# Minibinder variants against the influenza B virus nuclear export protein

Target, the influenza B virus nuclear export protein: MADNMTTTQIEWRMKKMAIGSSTHSSSVLMKDIQSQFEQLKLRWESYPNLVKSTDYHQKRETIRLATEELYLLSKRIDDSILFHKTVIANSSIIADMIVSLSLLETLYEMKDVVEVYSRQCL

Starting minibinder: MPDEDKREMATYLLQLQVLRKEPPRAAASPDAEPERAERQEARLEELVEQLVRVLRRYRRTRRRAAQ

The predicted pose of the binder on its target:
Amino acid sequence: MADNMTTTQIEWRMKKMAIGSSTHSSSVLMKDIQSQFEQLKLRWESYPNLVKSTDYHQKRETIRLATEELYLLSKRIDDSILFHKTVIANSSIIADMIVSLSLLETLYEMKDVVEVYSRQCL
Amino acid sequence: MPDEDKREMATYLLQLQVLRKEPPRAAASPDAEPERAERQEARLEELVEQLVRVLRRYRRTRRRAAQ
């Protein structure tokens, strides 16, 4: 059984083993991710104005920091997506699967916006 | 349209439960166990991806209905 598993299957099961301890934590973590996302949106809307009003080197540094922030948030979103896909694939309780499915909906909405911003990187 | 998407999602959720609860009858064959486990994981992953596809479509339909 375990010796027949791929690395990906093992990673899925490790995240599944954290489900019981992280189901409530996923809800708290989700609110934190959503807050981070909303703050990023506000800063993203202001970045073009900041870049226009600064010299070339400050513009480059501002773009670098914005890109780093997008990358870090995208990684958090992707990790949460994988976690909830694992819950859905491995849970025997439909209610838990539905909760994770609802969280995936929100995560994919944020992911779509973050991907648009990433393509817009100046 | 929303009711159809909810039914489709519920169908995938039930298929996932059935697949996960599938007894290891064929798994009682030691020579076939590794390949069966890999195919079952691939089937689970495909069902999850199909479920996500319906979920994203459902969100779009739900948003329009709320306008």

Nothing was measured in a lab: every structure and outcome here came from computational prediction.

## Trial 1: R20N

With R20N, predicted binding was probably weaker than at the start. Binder Arg20, in helix 1, had rested against target Ala89 and Asn90, hydrogen bonding to the Ala89 backbone. The shorter asparagine bonded instead to target Lys16 and the backbones of Ile88 and Ser91. The pose shifted, and binder Gln17 lost its bond to the target's Ser92 backbone, which may have offset those gains. The starting design remained the current lead.

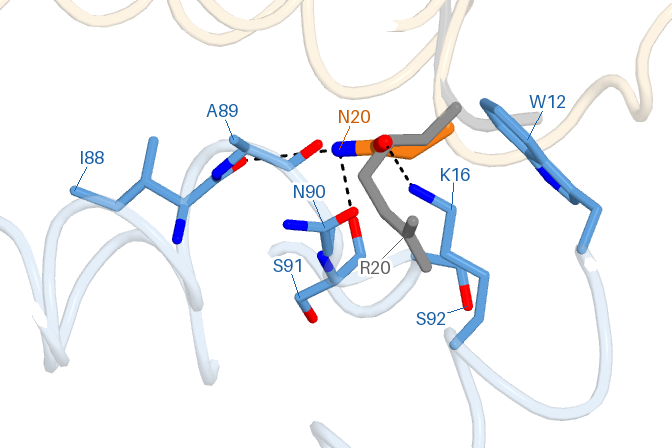
R20N, with the old side chain in gray and the new in orange, near target Lys16 and Ile88 to Ser92 in blue. Only one of the repeated predictions is pictured each time, with dashes for its possible hydrogen bonds; the text counts only contacts that most of the models share.

## Trial 2: R20N and P23K

Together, R20N and P23K outperformed the start in silico and became the current lead. Binder Asn20 now hydrogen bonded to the backbones of target Ala89 and Ser91. Binder Pro23 had lacked a steady partner, whereas Lys23 bonded to target Asn90. Since R20N alone had probably hurt, the lysine appeared to make the difference, perhaps by adding a hold on this polar loop. Whether it needed Asn20 was not tested.

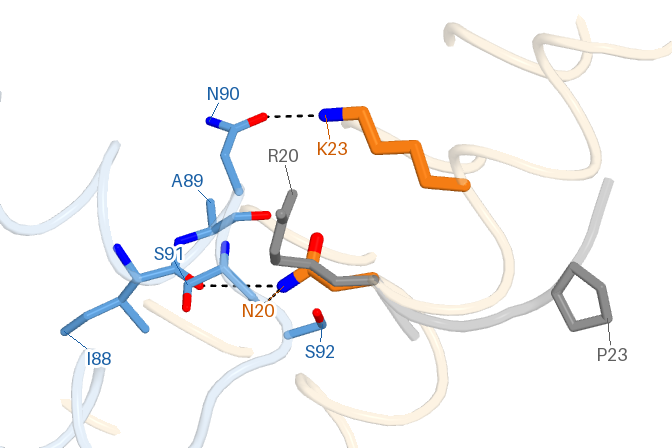
R20N and P23K beside target Ile88 to Ser92.

## Trial 3: E41N and L55R

The pair E41N and L55R ranked far worse and was dropped. In binder helix 2, Glu41 had made no lasting contact, while Leu55 had nestled against target Leu101, Leu104 and Glu105. The variant could not be placed reliably, so its contacts were unknown. Forcing a charge into a largely hydrophobic patch seemed the likelier cause, though neither swap was tried alone.

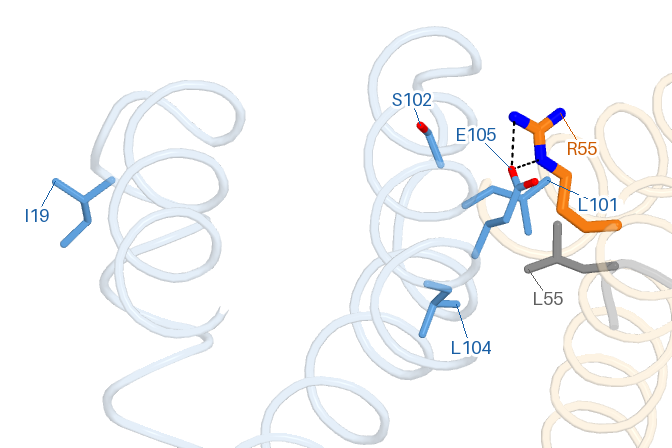
L55R with target Leu101, Leu104 and Glu105.

## Trial 4: L13V and Y58F

Combining L13V with Y58F was predicted to impair binding, and neither was kept. Binder Val13 retained leucine's contact with target Met97 and added Ile94. Binder Tyr58 had leaned on target Gly20, but phenylalanine, lacking the hydroxyl, only grazed Glu105. Binder Leu51 also lost target Ile88, and binder Arg59 its salt bridge to target Glu105. Valine's poorer fit in helices may have contributed, but the two effects could not be separated.

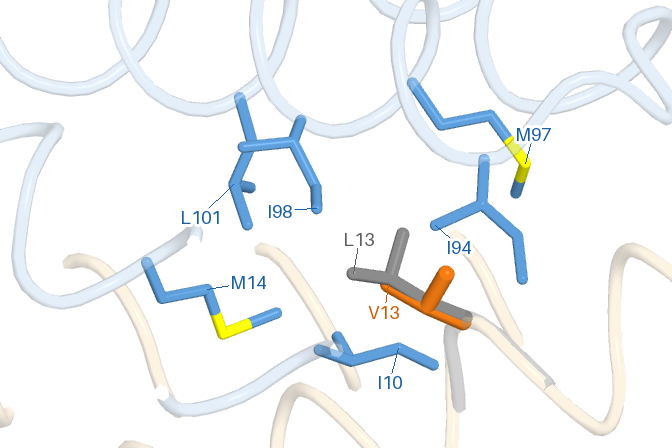
L13V near target Ile94, Met97 and Leu101.

## Trial 5: Q17I

Q17I left predicted binding about the same. Binder Gln17 had hydrogen bonded to the target's Ser92 backbone and touched Ile94. Isoleucine gave up that bond and lay against target Ile94 and Met97, while binder Leu13 gained hydrophobic neighbours. Nonpolar contact may have compensated for the lost bond. The current lead kept Gln17.

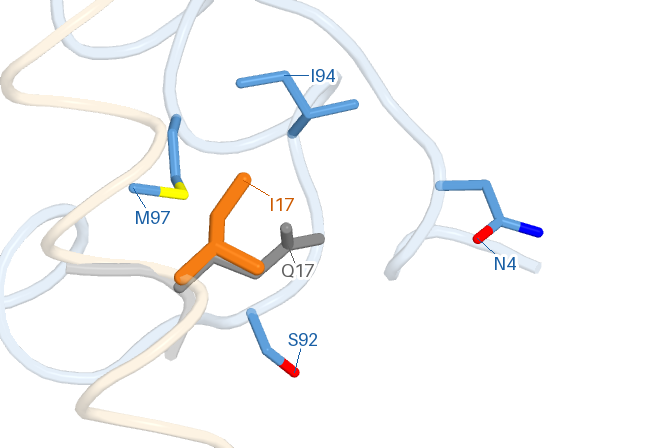
Q17I among target Ser92, Ile94 and Met97.

## Trial 6: Y58M

The Y58M variant ranked level with the current lead and was set aside. The binder's flexible methionine met target Ile19, where tyrosine had met neighbouring Gly20. Elsewhere, binder Leu14 gained target Ile94, and binder Leu51 lost target Ile88 and Leu101. The aromatic ring appeared dispensable beside this loop.

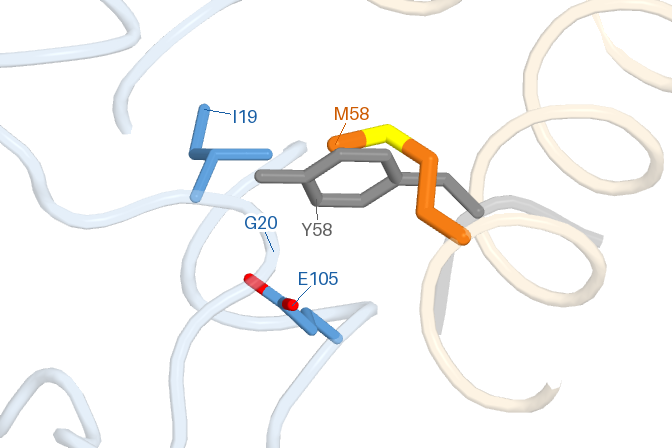
Y58M with target Ile19, Gly20 and Glu105.

## Trial 7: E41Q

E41Q was predicted to improve binding and joined the current lead. Binder Glu41 had had no stable partner, and glutamine only brushed target Ala89 and Asn90. Farther away, binder Leu14 reached target Ile94, and binder Gln17 bonded to the target's Asp3 backbone. Removing a negative charge near the target's loop may have helped, but such faint direct contact did not explain the gain.

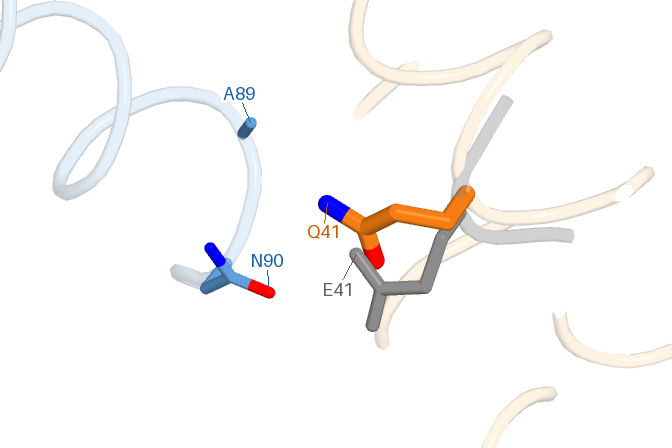
E41Q next to target Ala89 and Asn90.

## Trial 8: T11D

Predicted binding was essentially unchanged by T11D, which was not retained. Binder Thr11 had made no consistent contact, and aspartate merely skimmed target Thr7. Nearby, binder Leu14 traded target Ile94 for Thr7. The position seemed peripheral enough to accept a charge.

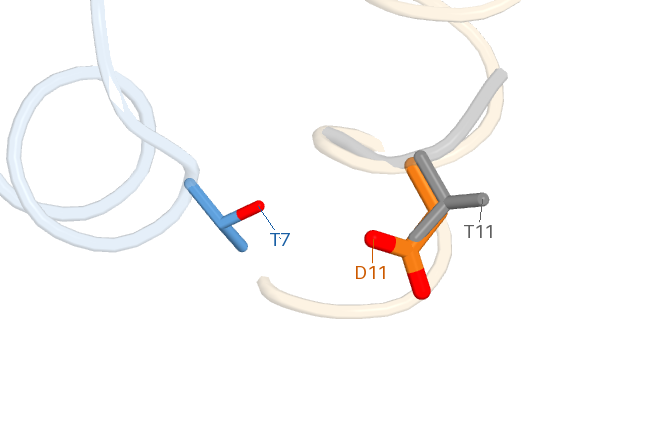
T11D beside target Thr7.

## Trial 9: K6Y and A10Y

The double swap K6Y and A10Y underperformed the current lead in silico and was discarded. Binder Lys6 had hardly reached the target, whereas Tyr6 touched target Thr7 and hydrogen bonded to Glu11. Binder Ala10 had fitted against target Thr7 and Ile10, and tyrosine kept only Ile10. Binder Met9 and Leu14 both lost hydrophobic contacts. Two bulky rings may have crowded helix 1, though neither could be blamed individually.

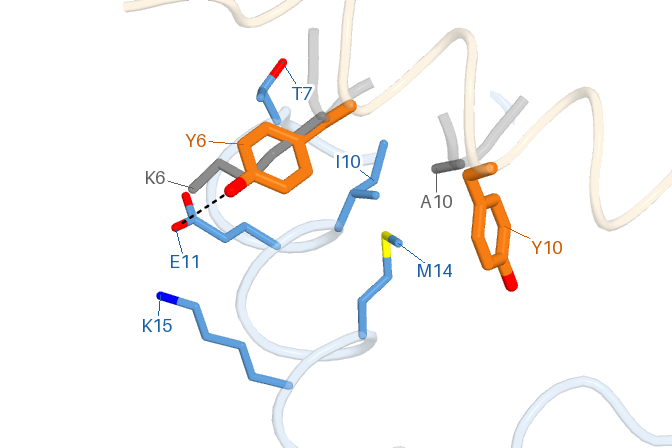
K6Y and A10Y facing target Thr7, Ile10 and Glu11.

## Trial 10: R59N

With R59N, the design was predicted to bind about as well as before, so the current lead stood. Binder Arg59 had formed salt bridges with target Glu105 and Glu109. Asparagine replaced them with a hydrogen bond to the Glu105 backbone. Exposed salt bridges compete with water, which may explain why a neutral amide could substitute.

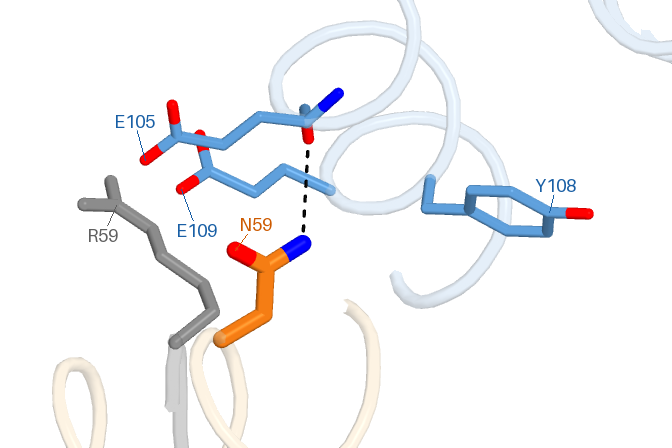
R59N near target Glu105, Tyr108 and Glu109.

## Trial 11: Q41H and R63Y

Q41H plus R63Y gave weaker predicted binding, and both were left behind. Binder His41 lost glutamine's light touch on target Ala89 and Asn90. Binder Arg63 had had no regular partner, while Tyr63 lay against target Phe37 and Lys41 and hydrogen bonded to Glu38. Meanwhile, binder Leu51 lost target Leu101. The new outlying contacts may have come at the expense of central ones, but each swap's share was unresolved.

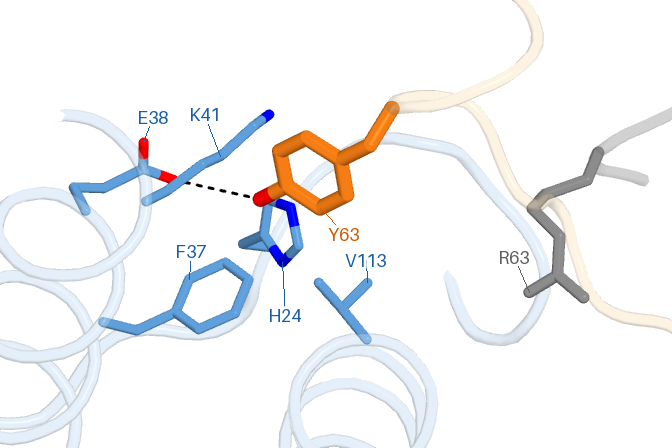
R63Y with target Phe37, Glu38 and Lys41.

## Trial 12: L16F

L16F ranked worse than the current lead and was rejected. Binder Leu16 had sat just within reach of target Ile88, Ser91 and Met97, and phenylalanine pressed against Ile88, Ala89 and Met97. However, binder Val48 lost target Ile88, and binder Leu14 lost target Ile94. The larger ring may have made room for itself by disturbing the fit of both helices.

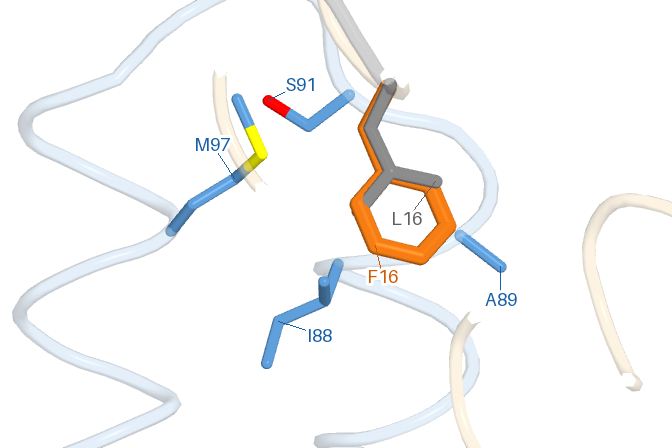
L16F among target Ile88, Ala89, Ser91 and Met97.

## Trial 13: Y58D

Y58D made no clear difference in silico and was not carried forward. Binder Tyr58 had no persistent target contact in the current lead, and neither did aspartate. Binder Arg59 lost its salt bridge to target Glu105, while binder Met1 picked up target Gly20 and Ser21. As with methionine, the result suggested that position 58 contributed little.

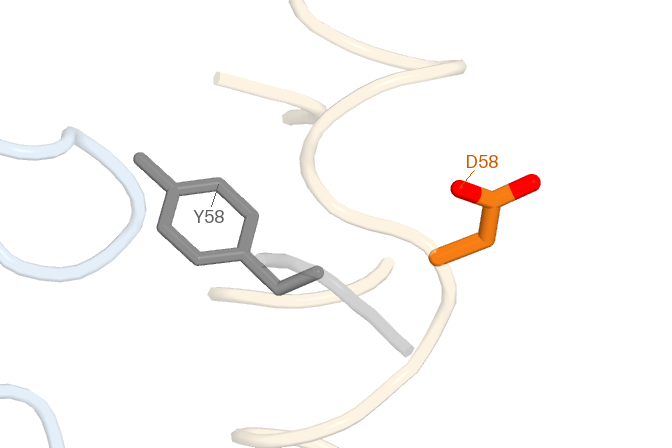
Y58D, with no target residue close enough to be drawn.

## Trial 14: L14I and R56L

A variant carrying L14I and R56L ranked about equal to the current lead, which stayed in place. Binder Ile14 kept leucine's contact with target Ile10 but exchanged Ile94 for Thr7. Binder Leu56 still lay against target Tyr108, without arginine's salt bridge to Asp112. Covering that ring may have mattered more than the charge, unless the two swaps offset each other.

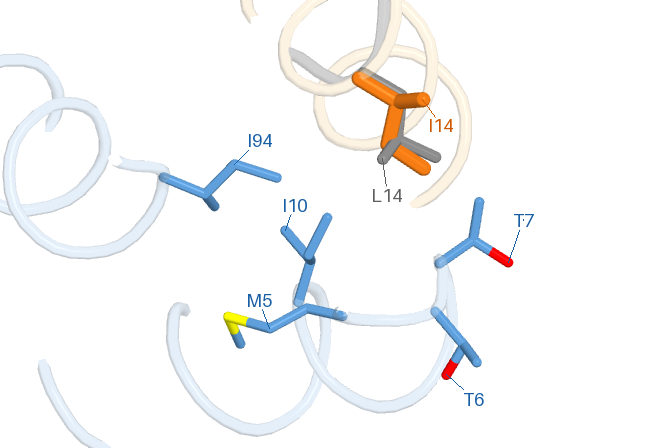
L14I near target Thr7, Ile10 and Ile94.

## Trial 15: R59Q

The R59Q design was predicted to bind slightly better and became the current lead. Binder Gln59 gave up arginine's salt bridges to target Glu105 and Glu109, but hydrogen bonded to the Glu105 backbone and stayed against that residue. Binder Arg63 gained a salt bridge to target Asp112, and binder Leu51 regained target Ile88, although binder Leu55 lost target Leu101. Glutamine is one carbon longer than asparagine, and that reach may explain its small edge.

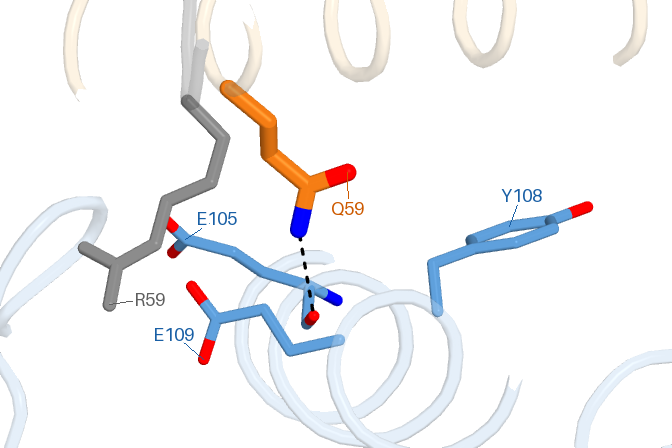
R59Q beside target Glu105, Tyr108 and Glu109.

## Trial 16: L14T

After L14T, predicted binding was much the same, and leucine was retained. Binder Leu14 had touched target Thr7 and Ile10, whereas threonine hydrogen bonded to target Arg13. Binder Leu51 lost hydrophobic contacts as binder Met9 and Leu13 gained others. Position 14 appeared to tolerate a small polar side chain as well as a nonpolar one.

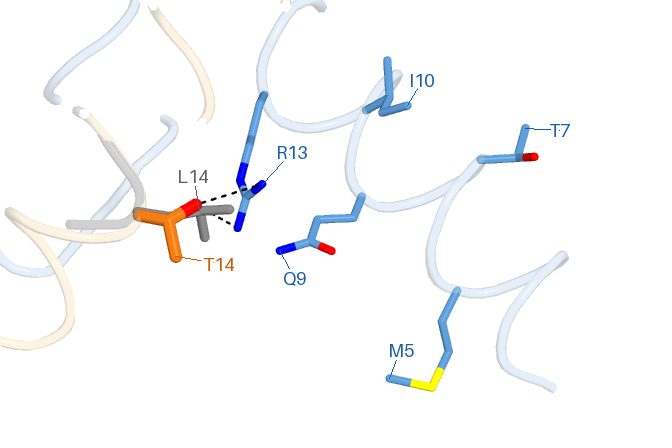
L14T with target Thr7, Ile10 and Arg13.

## Trial 17: K23R

K23R was predicted neither to improve nor to impair binding appreciably, so Lys23 stayed. The binder's arginine hydrogen bonded to target Asn90, just as lysine had. Both are long, positively charged donors, which probably made them interchangeable here.

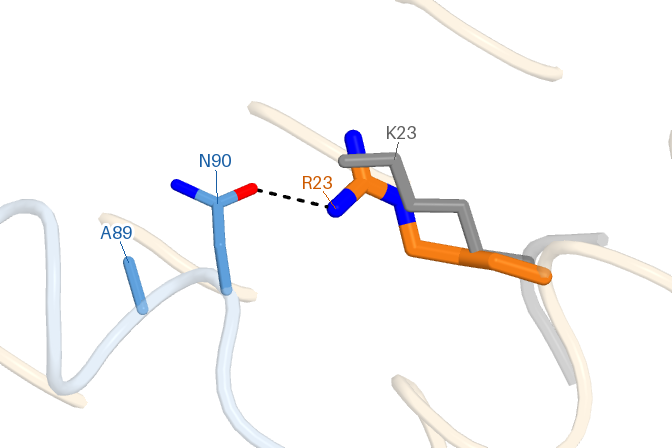
K23R next to target Ala89 and Asn90.

## The final design

The best design overall came from trial 15. It carried R20N, P23K, E41Q and R59Q and ranked far better than the start, with a confidently predicted interface.

Final sequence: MPDEDKREMATYLLQLQVLNKEKPRAAASPDAEPERAERQQARLEELVEQLVRVLRRYQRTRRRAAQ

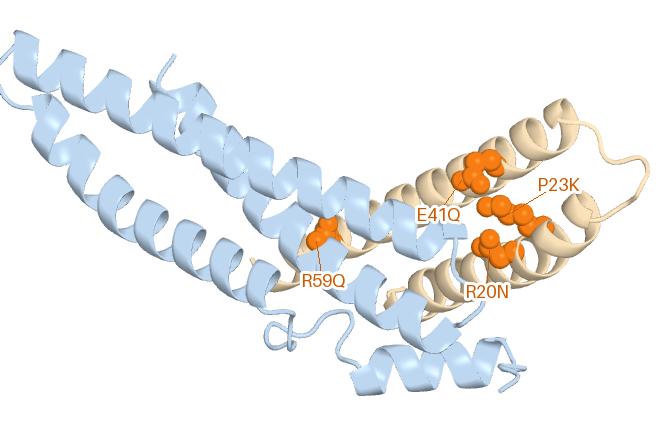
The final complex, with the target in pale blue, the binder in pale orange and the side chains changed from the start as orange spheres.

## What this target wants from a binder

The predictions favored a hydrophobic centre. Binder Val48, Leu51, Val52 and Leu55 covered target Ile88, Leu101, Leu104 and Tyr108, while binder Leu13 met target Met97. Around them, binder Glu49 paired with target Lys85, and binder Arg56 and Arg63 with target Asp112. Several of these positions were never varied, so their roles rested on modelled contacts alone.

Along target Ala89 to Ser92, the predictions favored hydrogen bond donors on the binder: Asn20 together with lysine or arginine at 23. Neutral glutamine ranked better than glutamate at binder position 41 and slightly better than arginine at 59. Binder positions 11, 14, 17 and 58 tolerated changes in chemistry.

The predictions disfavored phenylalanine at binder position 16, and probably Asn20 on its own. They also disfavored the pairs K6Y with A10Y, L13V with Y58F, Q41H with R63Y and, most strongly, E41N with L55R, which put a charge in the hydrophobic centre. Added bulk often made new contacts while existing ones were lost, and those designs ranked worse.